# Substitutions in a minibinder for ribosome-binding factor A

Target, ribosome-binding factor A from Nannocystis: MDPAVLFGAALPSQARRKLDQLSRQVEERLSLVLAGEIDDPHVAALTLLGVEPEPGSGNLVVVLALPVGAGGDEAQVVMRRLDALRAYLRAEIAGAIHRKRTPNLVFRLVPSPLARDEEVEP

Starting minibinder: RRHLLLIEFKSRIEDEDEFKRRAEDAIELYVKKLKKKLPKFRIRIYVFASKSGDKVTGYVLFKIESREFTEEEREYVRRKAEEMAEDLVENQ

Co-folded model of the target and the binder:
Amino acid sequence: MDPAVLFGAALPSQARRKLDQLSRQVEERLSLVLAGEIDDPHVAALTLLGVEPEPGSGNLVVVLALPVGAGGDEAQVVMRRLDALRAYLRAEIAGAIHRKRTPNLVFRLVPSPLARDEEVEP
Amino acid sequence: RRHLLLIEFKSRIEDEDEFKRRAEDAIELYVKKLKKKLPKFRIRIYVFASKSGDKVTGYVLFKIESREFTEEEREYVRRKAEEMAEDLVENQ
């Protein structure tokens, strides 16, 4: 069974620089919103891993990790809660990025990390 | 200059504890490879898994940050993530 790249495909470097800046701004605002403004315990339990542009669409993929022990039923509940919050989160992002158009958000849930490295510094 | 790369795969490794051990070894190996080739990059590797019955669905996530990030460096990172995922597909 061959692995499938879900996102992270190549983009032209000039367009990529603009998208990278946007993704960073969105990630910073979402981190604050999720940490301080969302009272839903299912959403508050998520860990924001990062934001990455989706190739070819103008969307931003928001990668979130489920808490330890969460199963498929929990993931389904969380996705419904995130979908209900989508408009609110886009409005928060619109205030932060000062663009004519706010990108759509695509949520990607992954299980809690099974293994990870120690942080490596340059 | 931030980049996330997520790869999903179905693993032939059926035992979750064995998958975890293999994932830990692979992380150590690929962090060393990436640090040697790209010493100025801040690199984090995450491995995730979910099991349904006898099947393990695995994910490899690379979070890569650097002041500079060329197309060649990005492609190198992608190839290593794919290689790491392939290493975790196989049951030896």

All structures and outcomes here are computed predictions, and none has been measured.

## H3→I, A23→D and E86→H

With H3→I, A23→D and E86→H, the first candidate is a far poorer predicted binder than its parent, the starting design. In the parent, H3 grazes target E52, A23 grazes target A115, and E86 rests against target P3. The candidate cannot be placed reliably on the target, so its contacts offer no explanation. The parent is kept.

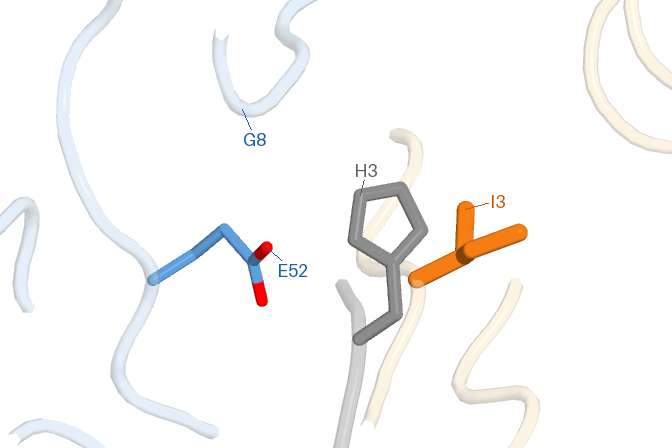
H3→I with target G8 and E52; close-ups show the old side chain in gray, the new in orange and target residues in blue. Throughout, dashed lines are the polar contacts of just the one model drawn; only those that persist from model to model count as bonds in the text.

## L6→M, V31→F and F48→W

Predicted binding is greatly improved by L6→M, V31→F and F48→W. On the binder's first strand, M6 keeps the backbone hydrogen bonds and packing with target L6 and F7, and also reaches target R108. In the first helix, F31 lies against target E118 and V120, whereas valine met D117. On the second strand, W48 concentrates on target V110 and P111, giving up L49, S112 and P113.

Large aromatic rings plausibly suit these valine and proline surfaces, although no substitution is tested alone. This candidate becomes the parent.

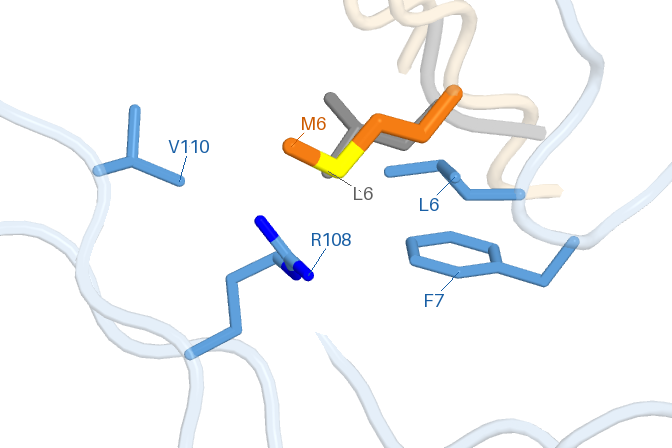
L6→M with target L6, F7, R108 and V110.

## S50→M, Y59→N and E71→D

Adding S50→M, Y59→N and E71→D gives a better predicted binder. S50 had no consistent partner, but the longer, nonpolar M50 packs against target P111. N59 gives up tyrosine's contact with target L6 and only brushes R108, while D71 trades packing on target L11 for a faint contact with S13. Binder E8 and K35 gain salt bridges to target R108 and E118, respectively. These and the added cover on the proline may outweigh the losses. All three substitutions carry forward.

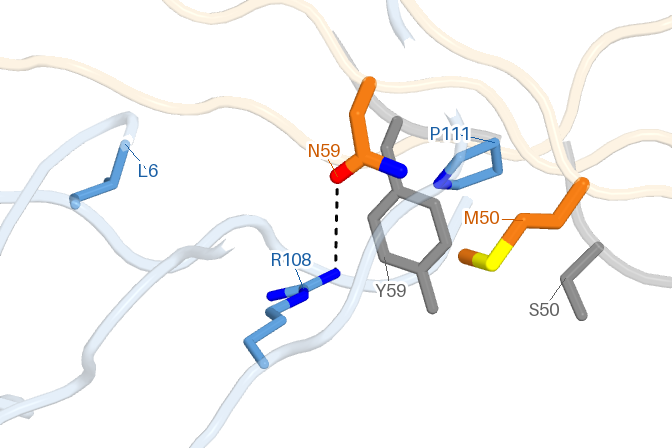
Y59→N and S50→M with target L6, R108 and P111.

## R2→H, E24→L and L61→V

The candidate bearing R2→H, E24→L and L61→V is predicted to bind much worse. R2 formed salt bridges with target E27 and E52 and a hydrogen bond to the V51 backbone, all of which the shorter, mostly neutral histidine loses. V61 no longer reaches target L49, while L24 preserves packing on target L114. The lost charge pairing and nonpolar contact are both plausible causes. The parent stays.

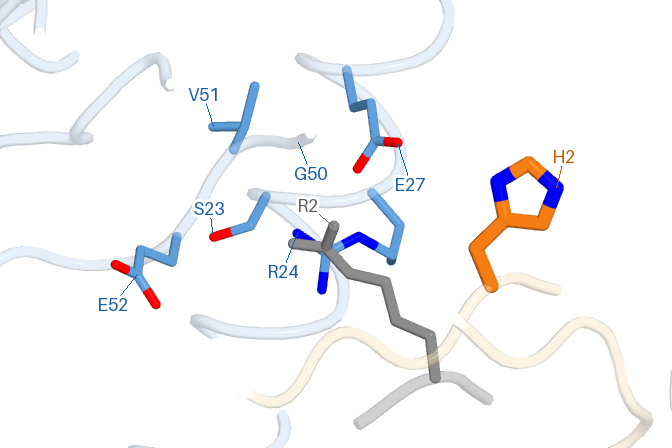
R2→H with target S23, R24, E27, G50, V51 and E52.

## L4→H, F31→D and K63→Y

Together, L4→H, F31→D and K63→Y are far inferior by the score, and no reliable complex emerges. In the parent, L4 packs against target F7, G50 and E52, F31 meets target R116 and E118, and K63 pairs with target E27. Tyrosine cannot form that salt bridge, and aspartate near E118 could be repelled. The candidate is discarded.

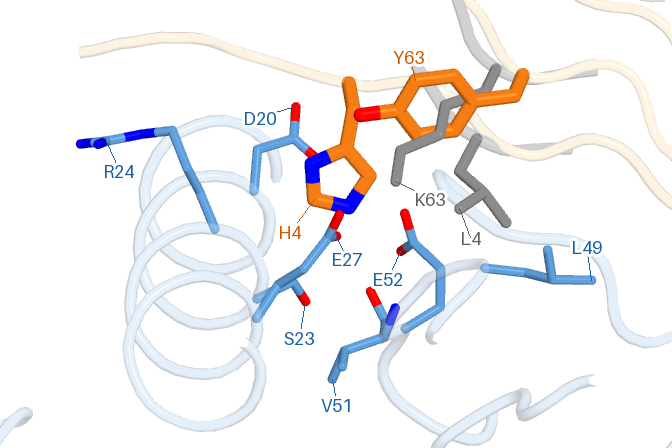
L4→H and K63→Y laid onto the parent's pose, with target residues including E27, L49 and E52.

## I7→A and E28→D

Predicted binding is sharply reduced by I7→A with E28→D. D28 preserves the salt bridge to target R116, and A7 loses only glancing contacts with target A4 and L6. These small differences hardly explain the result. Alanine favors strands less than isoleucine does, so the binder's own structure may suffer. The parent is unchanged.

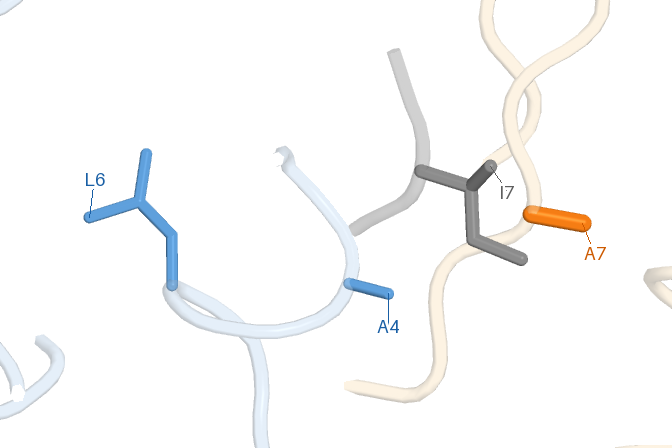
I7→A with target A4 and L6.

## E28→D and E68→N

Pairing E28→D with E68→N yields a design expected to be a stronger binder. D28 again pairs with target R116, and loop position 68 has no lasting contact as either residue. The binder shifts: M6 gains target G50 and F31 gains target V120, while R2 loses its salt bridge to target E27 and L4 leaves target F7 and G50.

The substituted residues' contacts do not explain the gain, but the tolerance of D28 here suggests that I7→A caused the previous decline. This candidate is the new parent.

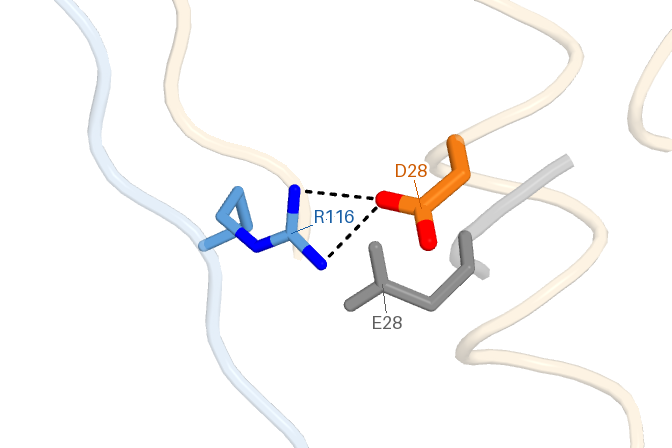
E28→D with target R116.

## R2→S, L4→M and I45→V

The combination R2→S, L4→M and I45→V is predicted to bind far worse, and the pose moves. M4 leaves target R24 for a broad patch including F7, L49 and V63. However, S2 loses a hydrogen bond involving the backbone at target R24, and V45 loses the backbone pairing with target R116. More packing at one site need not mean a better interface. The parent is retained.

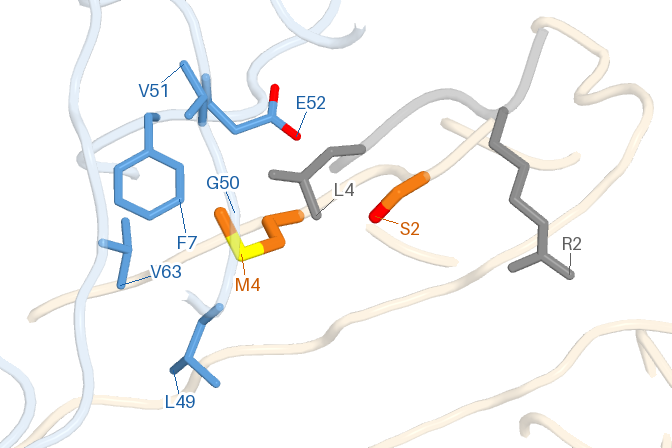
L4→M and R2→S with target F7, L49, E52 and V63, the parent laid onto the new pose.

## L4→M, I45→V and E82→L

A much poorer predicted binder results from L4→M, I45→V and E82→L. M4 exchanges target R24 for F7 and G50, V45 keeps the backbone pairing with target R116, and L82, in the second helix, just brushes target V5. Nothing in these contacts clearly accounts for the drop. None of the substitutions is kept.

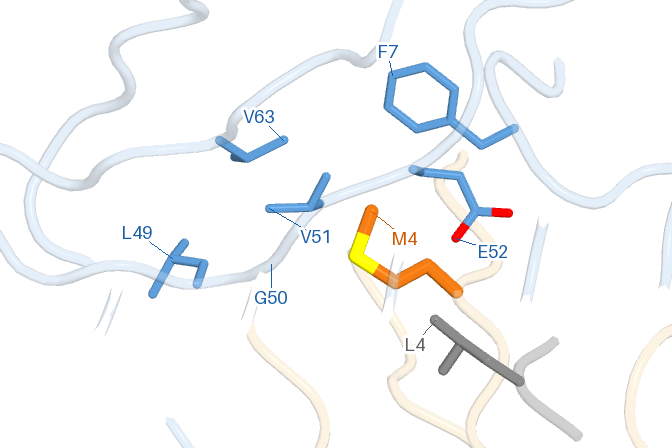
L4→M with target F7, G50 and neighbors, the parent laid onto the new pose.

## I45→V, R78→E and E82→L

With I45→V, R78→E and E82→L, predicted binding is again greatly reduced. V45 still pairs with target R116, E78 loses a faint contact with target F7, and L82 finds no partner. Binder F31 loses target V120, and K40 loses its salt bridge to target E121. I45→V is common to these three declines, so isoleucine's extra carbon may support the second strand, though it is never tested alone. The parent stands.

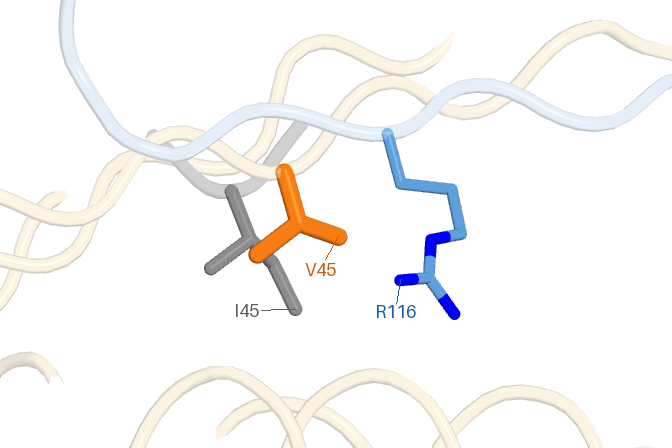
I45→V with target R116.

## F9→T, A23→F and E82→Y

F9→T, A23→F and E82→Y make a design expected to be a much weaker binder. None of the new side chains holds a contact with the target. A23's light touch on target L114 disappears, as does F31's packing on target V120. Such large changes in size may disturb the binder's internal packing, which the interface contacts cannot show. The candidate is dropped.

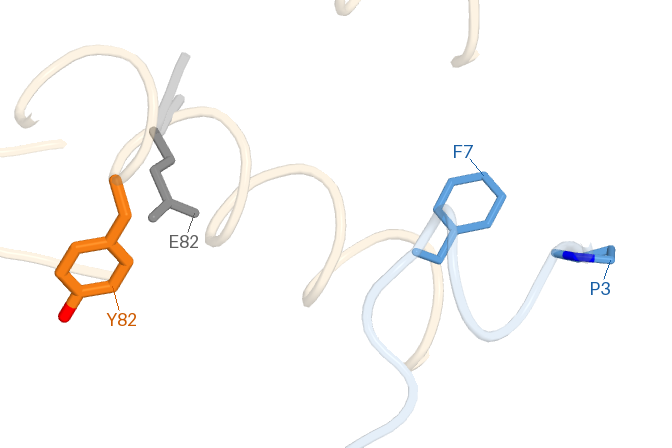
E82→Y with target P3 and F7.

## L38→W, R44→Y and I45→E

The candidate with L38→W, R44→Y and I45→E is far inferior by the score and has no dependable pose. In the parent, L38 skims target P122, R44 lies against target D117, and I45 pairs with the backbone of target R116. Tyrosine removes a positive charge beside an acidic stretch of the target, and glutamate may destabilize the pairing strand. The parent remains.

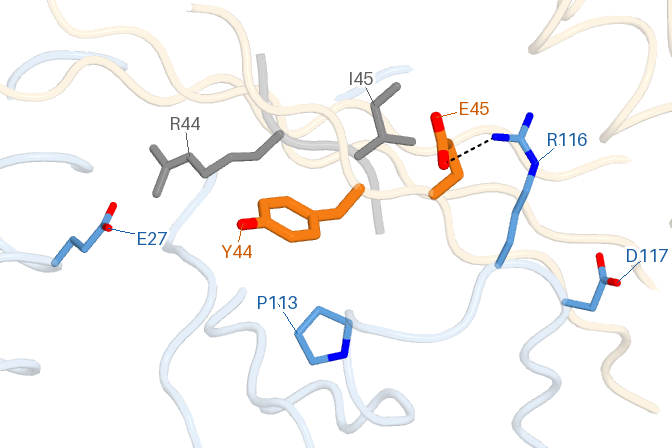
I45→E and R44→Y with target E27, P113, R116 and D117.

## I27→K, D28→E and Y46→R

Predicted binding is severely reduced by I27→K, D28→E and Y46→R, and the binder cannot be positioned with confidence. In the parent, I27 packs against target R116, D28 pairs with its charge, and Y46 covers target L49, P113 and A115. Lysine could repel R116, and arginine is a poor match for that nonpolar patch. D28→E only restores an earlier residue, making it the least likely cause. Nothing carries forward.

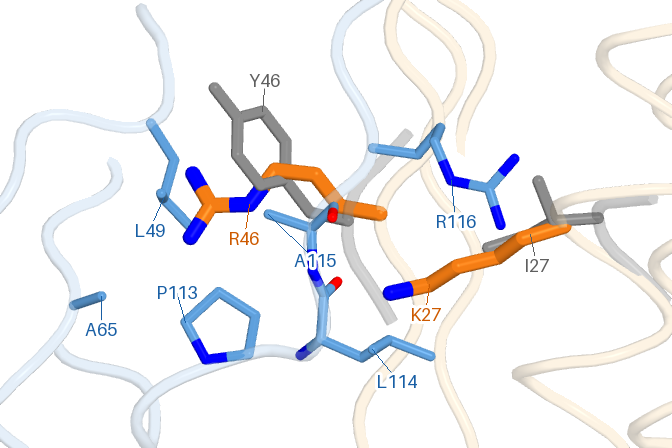
Y46→R and I27→K laid onto the parent's pose, with target L49, P113, A115 and R116.

## E8→A, K40→Q and R42→H

Introducing E8→A, K40→Q and R42→H produces a far poorer predicted binder. A8 relieves a like-charge approach to target E52 but forfeits the salt bridge to R108. Q40 loses target E121 and P122, and H42 replaces a salt bridge to target D117 with a hydrogen bond. Binder F41 also loses its backbone pairing with target V120, suggesting that these charges collectively help secure the target's tail. The parent is kept.

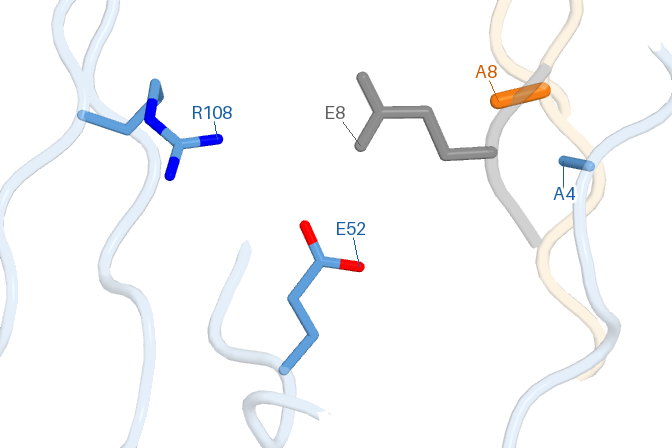
E8→A with target A4, E52 and R108.

## A23→I, P39→W and R78→E

With A23→I, P39→W and R78→E, the candidate is predicted to bind much worse and yields no trustworthy complex. The original residues make only faint contacts: A23 with target L114, P39 with target V120 and P122, and R78 with target F7. These explain little, although the bulkier side chains might distort the first helix or the following loop. The parent stays.

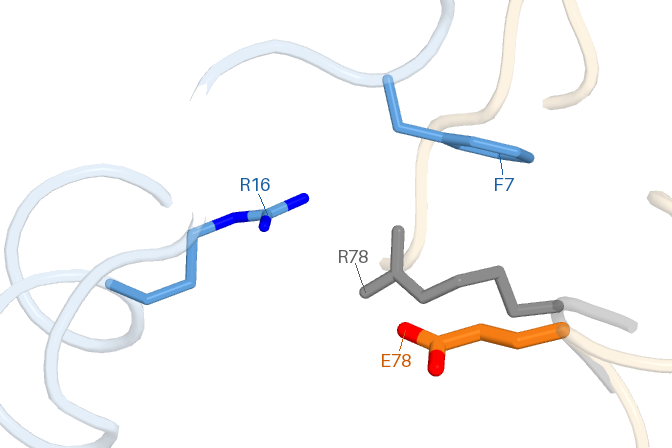
R78→E laid onto the parent's pose, with target F7 and R16.

## I45→E, V47→E and E86→W

A much weaker binder is expected from I45→E, V47→E and E86→W, again without a reliable pose. In the parent, I45 and V47 pair with the backbone of target R116 and L114, respectively, while E86 has no regular partner. Glutamate can make the same backbone bonds, but replacing two branched, nonpolar residues with charges probably undermines the strand that presents them. The candidate is set aside.

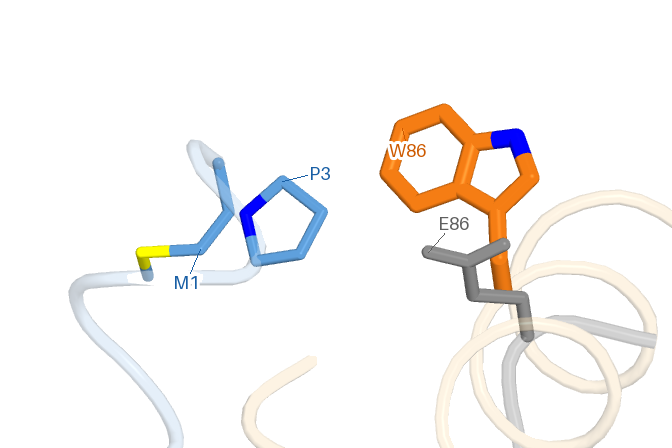
E86→W laid onto the parent's pose, with target M1 and P3.

## The resulting design

The best design carries L6→M, E28→D, V31→F, F48→W, S50→M, Y59→N, E68→N and E71→D. It is a far better predicted binder than the starting design, and its interface is modelled with confidence.

Final sequence: RRHLLMIEFKSRIEDEDEFKRRAEDAIDLYFKKLKKKLPKFRIRIYVWAMKSGDKVTGNVLFKIESRNFTDEEREYVRRKAEEMAEDLVENQ

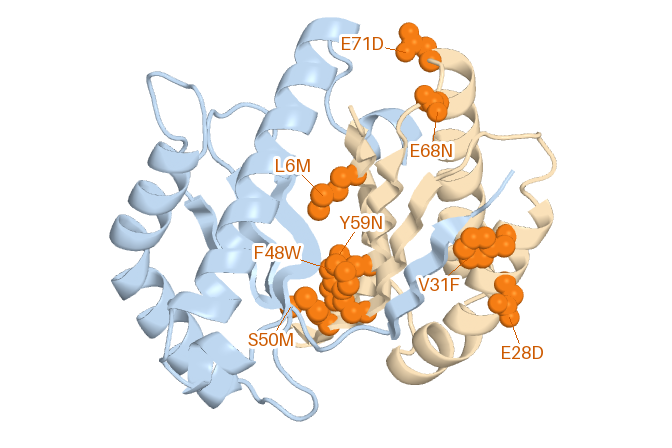
The final complex, with the target pale blue, the binder pale orange and the substituted side chains as orange spheres.

## What the target wants from a binder

The predictions favor a strand running alongside the target's C-terminal segment, with binder F41, I43, I45 and V47 pairing with the backbone of target V120, E118, R116 and L114, respectively. These binder positions appear to suit nonpolar, strand-forming residues.

Large side chains cover the nearby nonpolar surfaces: binder Y46 on target L49, P113 and A115, W48 and M50 around target P111, and F31 on target V120. Complementary charges complete the interface, with binder E8 and D28 meeting target R108 and R116, and binder K40, R42 and K63 meeting target E121, D117 and E27.

The predictions disfavor combinations that remove these salt bridges, put charges at binder positions 27, 31 or 45 to 47, or enlarge A23. They also favor keeping I45, and I7 despite its minimal target contact. Because every candidate combines substitutions, these preferences for individual positions remain inferences.